# Antibody variants against a Pseudomonadota DNA-binding protein

Target, a DNA-binding protein from Pseudomonadota (possibly a single domain): MPTLGEKIRTLRKRQGLTLDQLALQVSASKSSIWELENKEKARPSADRIDAIAQALGVTSAFLLDDTQAEPSRKVADEAFFRKYEQLDEPVKRQLQDILEVLDRKRD

Starting antibody Fv: VH: QVQLQESGPGLVKPSQTLSLTCSFSGFSLSNVGVAVGWIRQPSGKGLEWLAHIDWNDEKDYNPSLKSRLTISKDTSKNQVSLKITSVTAADTAVYFCAHLLLLLFALVYWGQGTLVTVSS VL: DIQMTQSTSSLSASVGDRVTITCRASQSIGGYVNWYQQKPGKAVKLLIYYADRLVSGVPSRFSGSGSGTDYTLTISSLQQEDFATYFCQQGKSDHTTFGQGTKLEIK

Predicted starting complex, target first:
């Protein structure tokens, strides 16, 4: 079963976010996010959990409970493309080439 | 076209350190959301993920092997290296490197693999 | 860690048959499953990503399906070149894992 920290780290990395970027979005220090991701005994406040869930496009219930469903795959795909639209153009072109190999003729 | 090539020693004696290098072309580890991973396959057995290192220098290791593994990259040379310490016969396998897309944790392109035999 | 189980290690079938290979996860993985084909002497190929998305250039006789803990790879009309070993892999966690593999043998 993934821990709260493991879920946060996995979701953050999927979205191409650094620790600094997630920390900025939730108004936290880089070190406090690092501790949350890496320490088993982290006890973040409910407000912190809610802010992280919102930044990562999931519910607080999903972060706290292994039995909760992730967002639908259509919603997850849409959240990814919103983040993709925010990338610098050189980075977008490189990532788009890879996605086109995977998704061409199937969308 | 994406290509990856593994290189390694072929034969390693027990208790030594196994060093592997992945050289790749057709993508850069500066690309957001990209990583390079190592996978091994003992003869006649399944695939075992070992480690990966991403564009932001974040690393992940197989928990059962973590104390023996070190992954590193040289982005300017398009290379990723893996070291496995204190090898035994159980480390005899074909070793693959692969391009990993983090969004899906998908191993999109694989090298051909390199056989490493641990034998005295 | 999330365990992936392919309960069938070997299958025999004839050209033209419909073949189904199953994979079960030890916990819900939300569709984060990828399928690979391994042939002797060739590089491993990604066939299906994200449960049911077909990689560009892979023949349309291949398809994926499933949800939660149970996933399948289907070959609708088996061809001679489909003789290979097939692996599922979970991409849900940082610690990705593979099924044991299913060797497909053509009679």
């Amino acid at each position: 079963m993934p821990t709260l920290g493991e879920k946060i780290r996995t979701l953050r990395k999927r979205q191409g976010l650094t620790l600094d970027q997630l920390a900025l979005q939730v108004s936290a220090s880089k070190s406090s996010i690092w501790e949350l991701e890496n320490k088993e005994k982290a006890r973040p406040s409910a407000d912190r959990i809610d802010a992280i869930a919102q930044a990562l496009g999931v519910t607080s219930a999903f972060l706290l409970d292994d039995t909760q469903a992730e967002p639908s795959r259509k919603v997850a795909d849409e959240a990814f493309f919103r983040k993709y639209e925010q990338l610098d153009e050189p980075v977008k072109r490189q990532l788009q080439d890879i996605l086109e190999v995977l998704d061409r003729k199937r969308d | 076209q994406v290509q990856l090539q593994e290189s390694g020693p072929g034969l390693v004696k027990p208790s030594q350190t196994l060093s592997l290098t992945c050289s790749f072309s057709g993508f850069s580890l500066s690309n957001v959301g990209v990583a390079v991973g190592w996978i091994r396959q003992p003869s006649g057995k399944g695939l075992e993920w070992l480690a990966h290192i991403d564009w932001n220098d974040e690393k992940d290791y197989n928990p059962s092997l973590k104390s023996r593994l070190t992954i590193s990259k040289d982005t300017s040379k398009n290379q990723v290296s893996l070291k496995i310490t204190s090898v035994t016969a159980a480390d005899t396998a074909v070793y693959f490197c692969a391009h990993l897309l983090l969004l899906l944790f998908a191993l999109v392109y694989w090298g051909q693999g390199t056989l490493v035999t641990v034998s005295s | 860690d999330i365990q992936m189980t392919q309960s069938t290690s070997s299958l025999s079938a004839s050209v033209g048959d419909r073949v189904t290979i199953t994979c079960r996860a030890s916990q819900s993985i939300g569709g984060y499953v990828n399928w690979y084909q391994q042939k002797p002497g060739k590089a491993v190929k990604l066939l299906i990503y994200y449960a049911d998305r077909l990689v560009s250039g892979v023949p349309s006789r291949f398809s994926g399906s499933g949800s939660g803990t149970d996933y399948t790879l289907t070959i609708s009309s088996l061809q001679q070149e489909d003789f290979a070993t097939y692996f599922c892999q979970q991409g849900k966690s940082d610690h990705t894992t593979f099924g044991q593999g299913t060797k497909l043998e053509i009679k």

Binder residues are marked heavy or light, and numbering is sequential along each chain. All structures and binding effects here are computed and would need experiments to confirm them.

The site is largely helical. In the starting model, target R9, R12, K13 and R14 form a basic patch facing CDR-H2 and the light-chain loops. Target F80, V91, I98, V101 and L102 offer nonpolar surface, mainly to CDR-H1 and CDR-H3. Each mutant is built on the current lead, the best design so far, and compared with it.

## Mutant 1

Does light D94→V make the starting design a better binder?

Result: Yes, binding is predicted to improve, and this becomes the current lead.

In CDR-L3, the aspartate forms a salt bridge with target R9 and hydrogen-bonds to T10. Valine gives up the charge but lies against target R9, T10 and K13, with a backbone hydrogen bond to T10. Target K13 also gains salt bridges from heavy D54 and E58 and contact with heavy L102. These gains plausibly outweigh the lost ion pair.

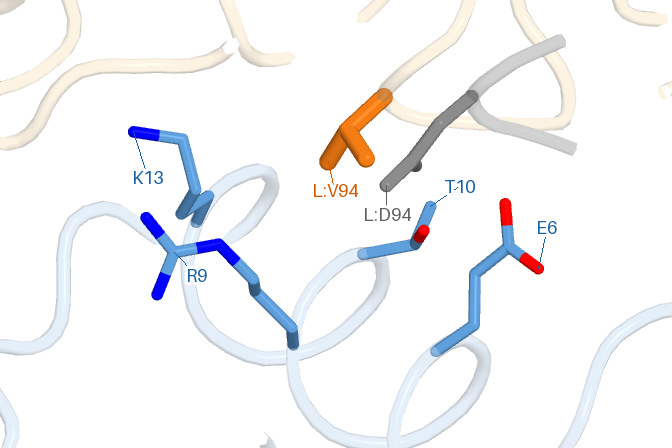
Light D94→V, with the old side chain gray, the new one orange, and target E6, R9, T10 and K13 blue. The close-ups each come from a single predicted structure, whose polar contacts are dashed; the text follows the consensus of the predictions, so the two can differ.

## Mutant 2

Might heavy D60→W + heavy L103→D + light R53→D weaken binding?

Result: Yes, predicted binding is far weaker. The current lead stays.

No reliable pose emerges, so only the old contacts offer clues. Heavy D60 in CDR-H2 pairs with target R9 and K13, which neutral tryptophan cannot do. Heavy L103 in CDR-H3 rests on target F80, probably a poor setting for a charge. Light R53 in CDR-L2 lies near target R73, where an acid looks reasonable, but its own effect cannot be separated.

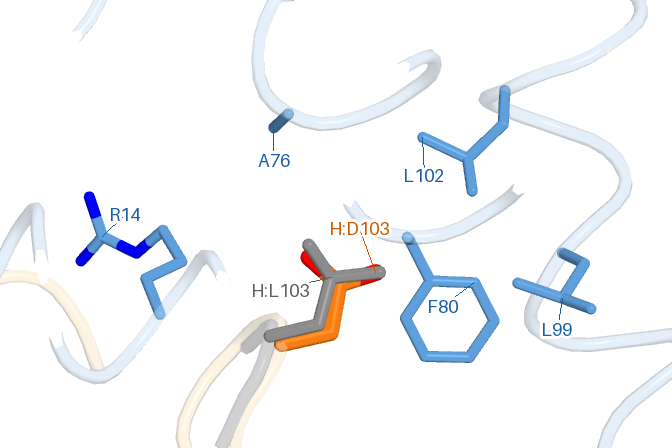
Heavy L103→D, overlaid on the earlier pose, near target R14, F80, L99 and L102.

## Mutant 3

Imagine the current lead with heavy L103→P + light R53→K + light V94→T. How would its affinity compare?

Result: Modelled affinity is lower, and the replacements are dropped.

Proline keeps the contact with target F80 and the backbone hydrogen bond to R14, while lysine still puts positive charge beside target R73. Threonine holds target T10 and K13 but no longer lies against R9. Heavy L102 also loses target K13, and light H95 its hydrogen bond to target E6. Looser packing around the basic patch may explain the decline.

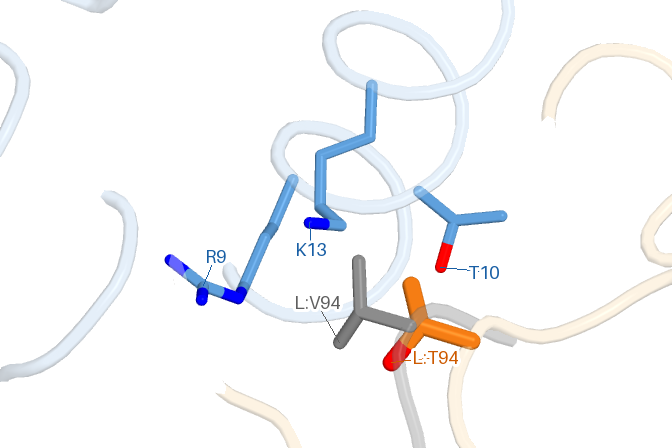
Light V94→T beside target R9, T10 and K13.

## Mutant 4

Does heavy D60→E + light Y32→K + light Y49→R retain, exceed or fall short of the current lead's binding?

Result: It is predicted to fall far short and is set aside.

The mutant cannot be placed on the target with confidence. Light Y32 in CDR-L1 normally lies against target R14, which might repel a lysine. Light Y49, a framework residue without stable contact in the current lead, also turns positive. Glutamate preserves the charge of heavy D60, though its length could disturb pairing with target R9 and K13. No single replacement can be blamed.

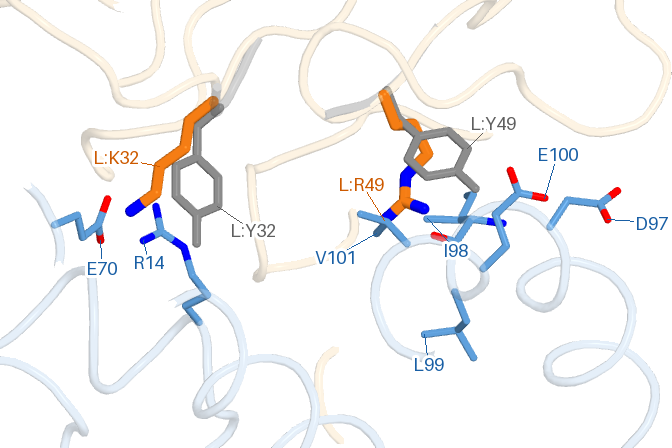
Light Y49→R + light Y32→K, overlaid on the earlier pose, with target R14, E70 and D97 to V101.

## Mutant 5

Light K92→Y would impair recognition of the target. True?

Result: Not true; predicted recognition improves, and the replacement is carried forward.

This CDR-L3 position keeps its backbone hydrogen bond to target R14. The lysine's salt bridge with target E70 gives way to tyrosine packing against target P2 and F62. An aromatic ring suits such neighbours, and covering them may be worth more than a flexible ion pair.

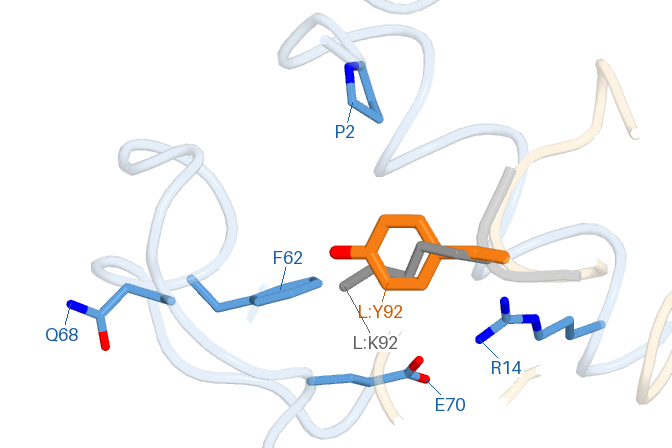
Light K92→Y among target P2, R14, F62, Q68 and E70.

## Mutant 6

Does heavy N31→T + light S93→I + light H95→F make a better binder?

Result: Yes, according to the prediction. All three enter the current lead.

In CDR-H1, heavy N31 has no lasting contact at this stage, whereas threonine sits against target Q94 and hydrogen-bonds to it. In CDR-L3, marginal contacts give way to isoleucine against target P2 and phenylalanine against target E6. The pose shifts, bringing heavy V108 onto target L102 and heavy Y109 onto target V101. Broader packing is a likely benefit, but the credit belongs to the set.

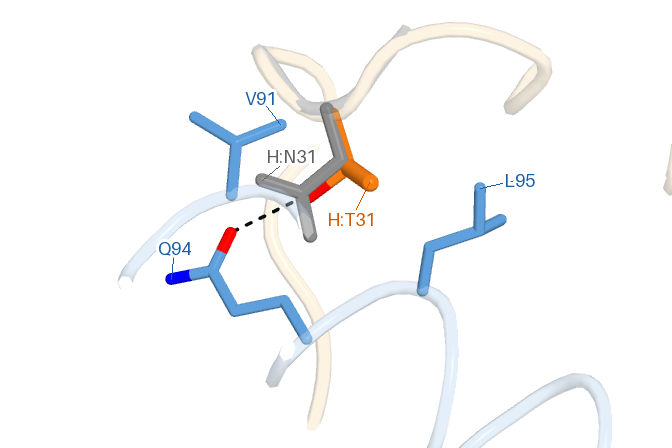
Heavy N31→T near target V91, Q94 and L95, with the old binder overlaid on the new pose.

## Mutant 7

Suppose the only changes are light Y32→F + light L54→I + light I93→V. Where would affinity stand?

Result: Computed affinity is roughly unchanged, so the current lead stays.

Phenylalanine still lies against target R14 but lacks the hydroxyl to hydrogen-bond with it. Valine keeps target P2, and light position 54 loses only glancing contacts. As the pose shifts, light V94 gains packing with target T10, while heavy T31 loses its hydrogen bond to target Q94 and light F95 leaves target E6. These changes appear to be minor or to offset one another.

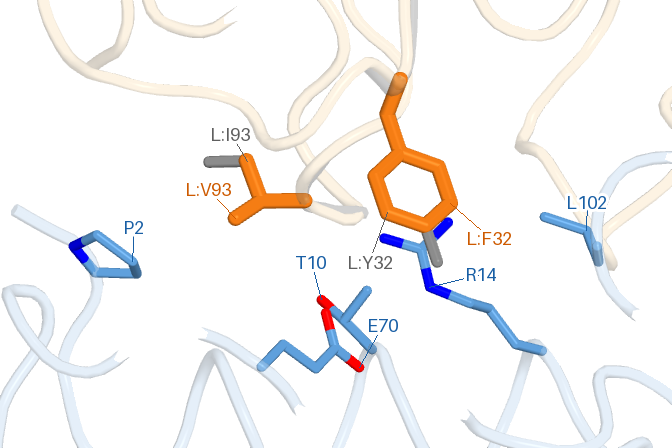
Light Y32→F + light I93→V near target P2, T10 and R14, with the old binder overlaid on the new pose.

## Mutant 8

Does heavy V32→F match, surpass or trail the current lead?

Result: It trails in predicted binding and is not kept.

This CDR-H1 valine fits against target G16 and V91. Phenylalanine keeps G16 but exchanges V91 for target F80, K83 and L87, and light S56 gains contact with target V101. Touching more residues does not help here, which suggests that the compact valine fits better.

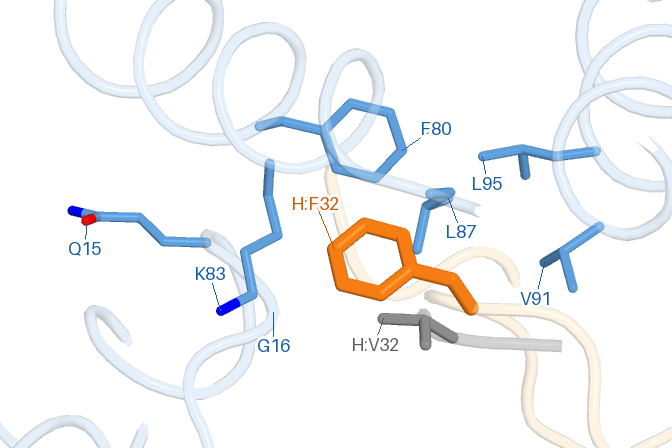
Heavy V32→F among target G16, F80, K83, L87 and V91.

## Mutant 9

Heavy D60→G would impair recognition. Is that true?

Result: True, predicted recognition suffers greatly. The aspartate stays.

Glycine has no side chain to pair with target R9 and K13. The loss spreads: heavy E58 no longer bridges to target R9, heavy W55 leaves target G16, and light F95 leaves target E6. The aspartate seems to anchor a wider network, and glycine's flexibility may add to the cost.

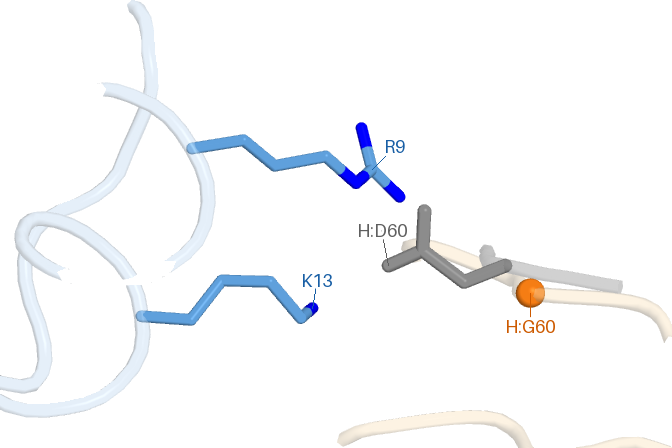
Heavy D60→G beside target R9 and K13.

## Mutant 10

Does heavy D60→T improve the binder?

Result: No, it is predicted to bind worse and is dropped.

Threonine only grazes target K13. The aspartate's salt bridges disappear, as does the one between heavy E58 and target R9. The penalty is smaller than with glycine, but a neutral polar group apparently cannot stand in for the carboxylate.

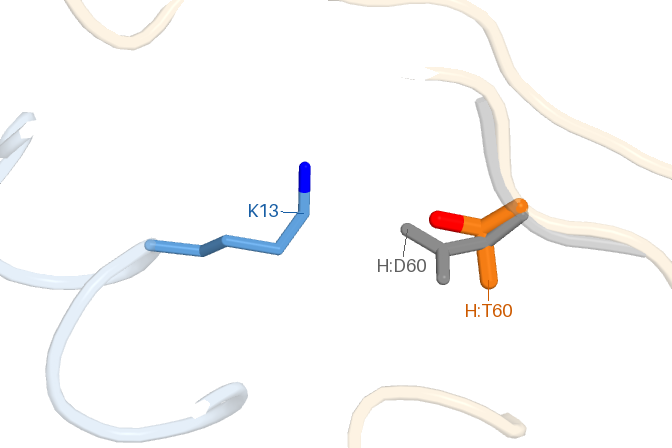
Heavy D60→T beside target K13, with the old binder overlaid on the new pose.

## Mutant 11

Could heavy V32→L + heavy W55→D + light L54→E make a weaker binder?

Result: Yes, modelled binding is weaker, and the current lead stands.

Leucine loses valine's close fit with target G16 and V91. In CDR-H2, tryptophan covers target G16 and T18, whereas aspartate makes no lasting contact. Light position 54 stays peripheral. The pose shifts, and heavy T31 loses its hydrogen bond to target Q94. Lost heavy-chain packing is a plausible cause, though the replacements are not separated.

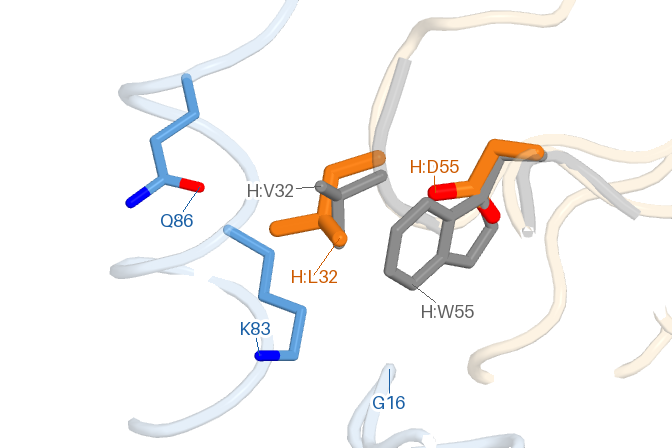
Heavy V32→L + heavy W55→D near target G16, K83 and Q86, with the old binder overlaid on the new pose.

## Mutant 12

Picture the current lead with just heavy L103→Y. How would affinity compare?

Result: Expected affinity is comparable. The leucine stays.

Either side chain rests on target F80, so this position seems to accept an aromatic ring as well as an aliphatic group. Heavy V108 and Y109 lose their contacts with target L102 and V101, without an evident net cost.

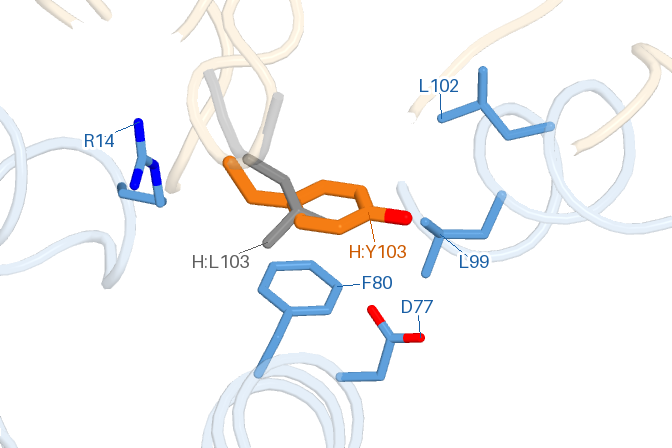
Heavy L103→Y among target R14, D77, F80, L99 and L102.

## Mutant 13

Does light V33→L retain, exceed or fall short of the current lead's binding?

Result: It retains it in the prediction and is not carried forward.

Neither residue at this CDR-L1 position steadily touches the target. Neighbouring light Y32 loses its hydrogen bond to target R14, suggesting, as in mutant 7, that this bond is dispensable.

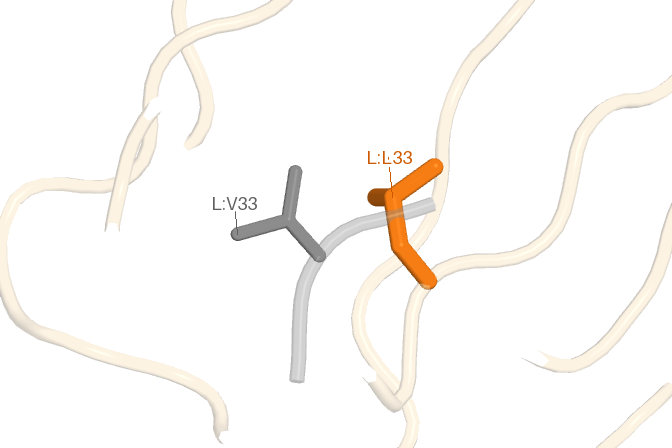
Light V33→L, with no target residue close enough to draw.

## Mutant 14

Light S56→K would harm recognition. True or false?

Result: False; computed recognition holds steady. The current lead is unchanged.

This CDR-L2 serine only brushes target V101 and D103. Lysine reaches target E100, but lies against it without forming a salt bridge, while heavy V108 loses target L102. The exchange appears to be even.

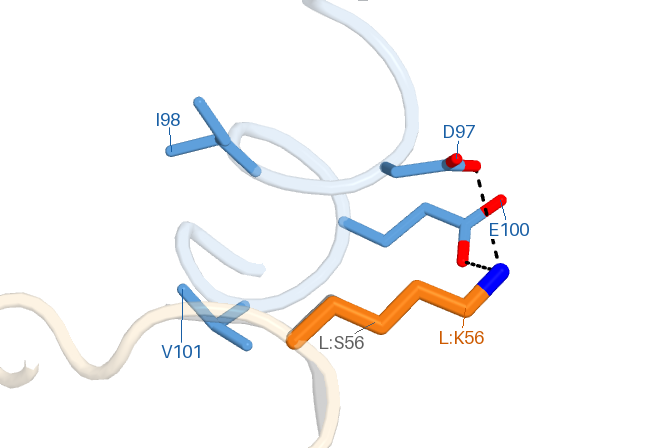
Light S56→K near target D97, I98, E100 and V101, with the old binder overlaid on the new pose.

## Mutant 15

Does heavy L102→Q give a better binder?

Result: No, predicted binding is about the same, and the leucine stays.

Both side chains lie against target K13 from CDR-H3. Heavy E58 gains packing with that lysine, while heavy T31 loses its hydrogen bond to target Q94, and heavy W55 and N56 lose target G16 and T18, respectively. The contacts do not explain why these losses cost so little.

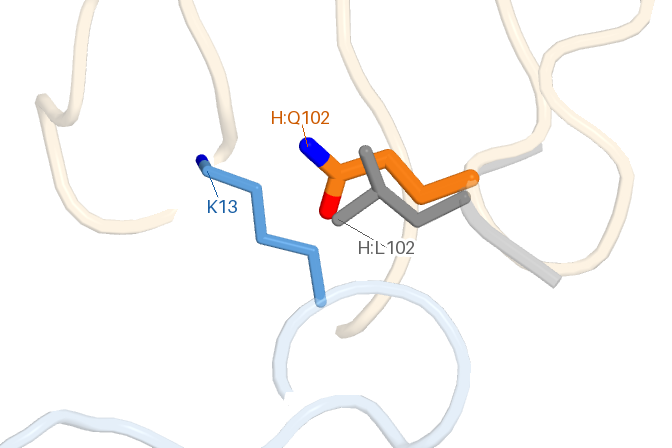
Heavy L102→Q beside target K13.

## The best design and what the target favors

The best design is mutant 6: VH: QVQLQESGPGLVKPSQTLSLTCSFSGFSLSTVGVAVGWIRQPSGKGLEWLAHIDWNDEKDYNPSLKSRLTISKDTSKNQVSLKITSVTAADTAVYFCAHLLLLLFALVYWGQGTLVTVSS VL: DIQMTQSTSSLSASVGDRVTITCRASQSIGGYVNWYQQKPGKAVKLLIYYADRLVSGVPSRFSGSGSGTDYTLTISSLQQEDFATYFCQQGYIVFTTFGQGTKLEIK

It carries heavy N31→T + light K92→Y + light S93→I + light D94→V + light H95→F. Its predicted binding is far better than the start's, with moderate confidence in the modelled interface.

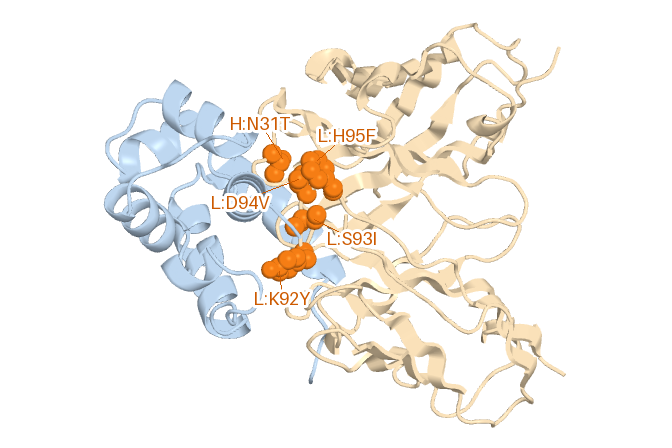
The final complex, with the target pale blue, the binder pale orange, and side chains that differ from the start as orange spheres.

The predictions favor an acidic CDR-H2, with heavy D54, E58 and D60 facing the patch formed by target R9, R12 and K13. The evidence is clearest for heavy D60, where glycine and threonine each lower predicted binding.

In CDR-L3 they favor nonpolar and aromatic side chains: light Y92 against target F62 and light V94 against target K13, alongside backbone hydrogen bonds to target R14 and T10. Light I93, light F95 and heavy T31 are supported only as a group. Elsewhere they favor compact valine at heavy position 32 and accept leucine or tyrosine at heavy position 103, against target F80.

The predictions argue against removing the charge of heavy D60 or enlarging heavy V32. Aspartate or proline at heavy position 103, loss of heavy W55, and positive charge at light positions 32 and 49 also call for caution, although each appears only in combination with other replacements.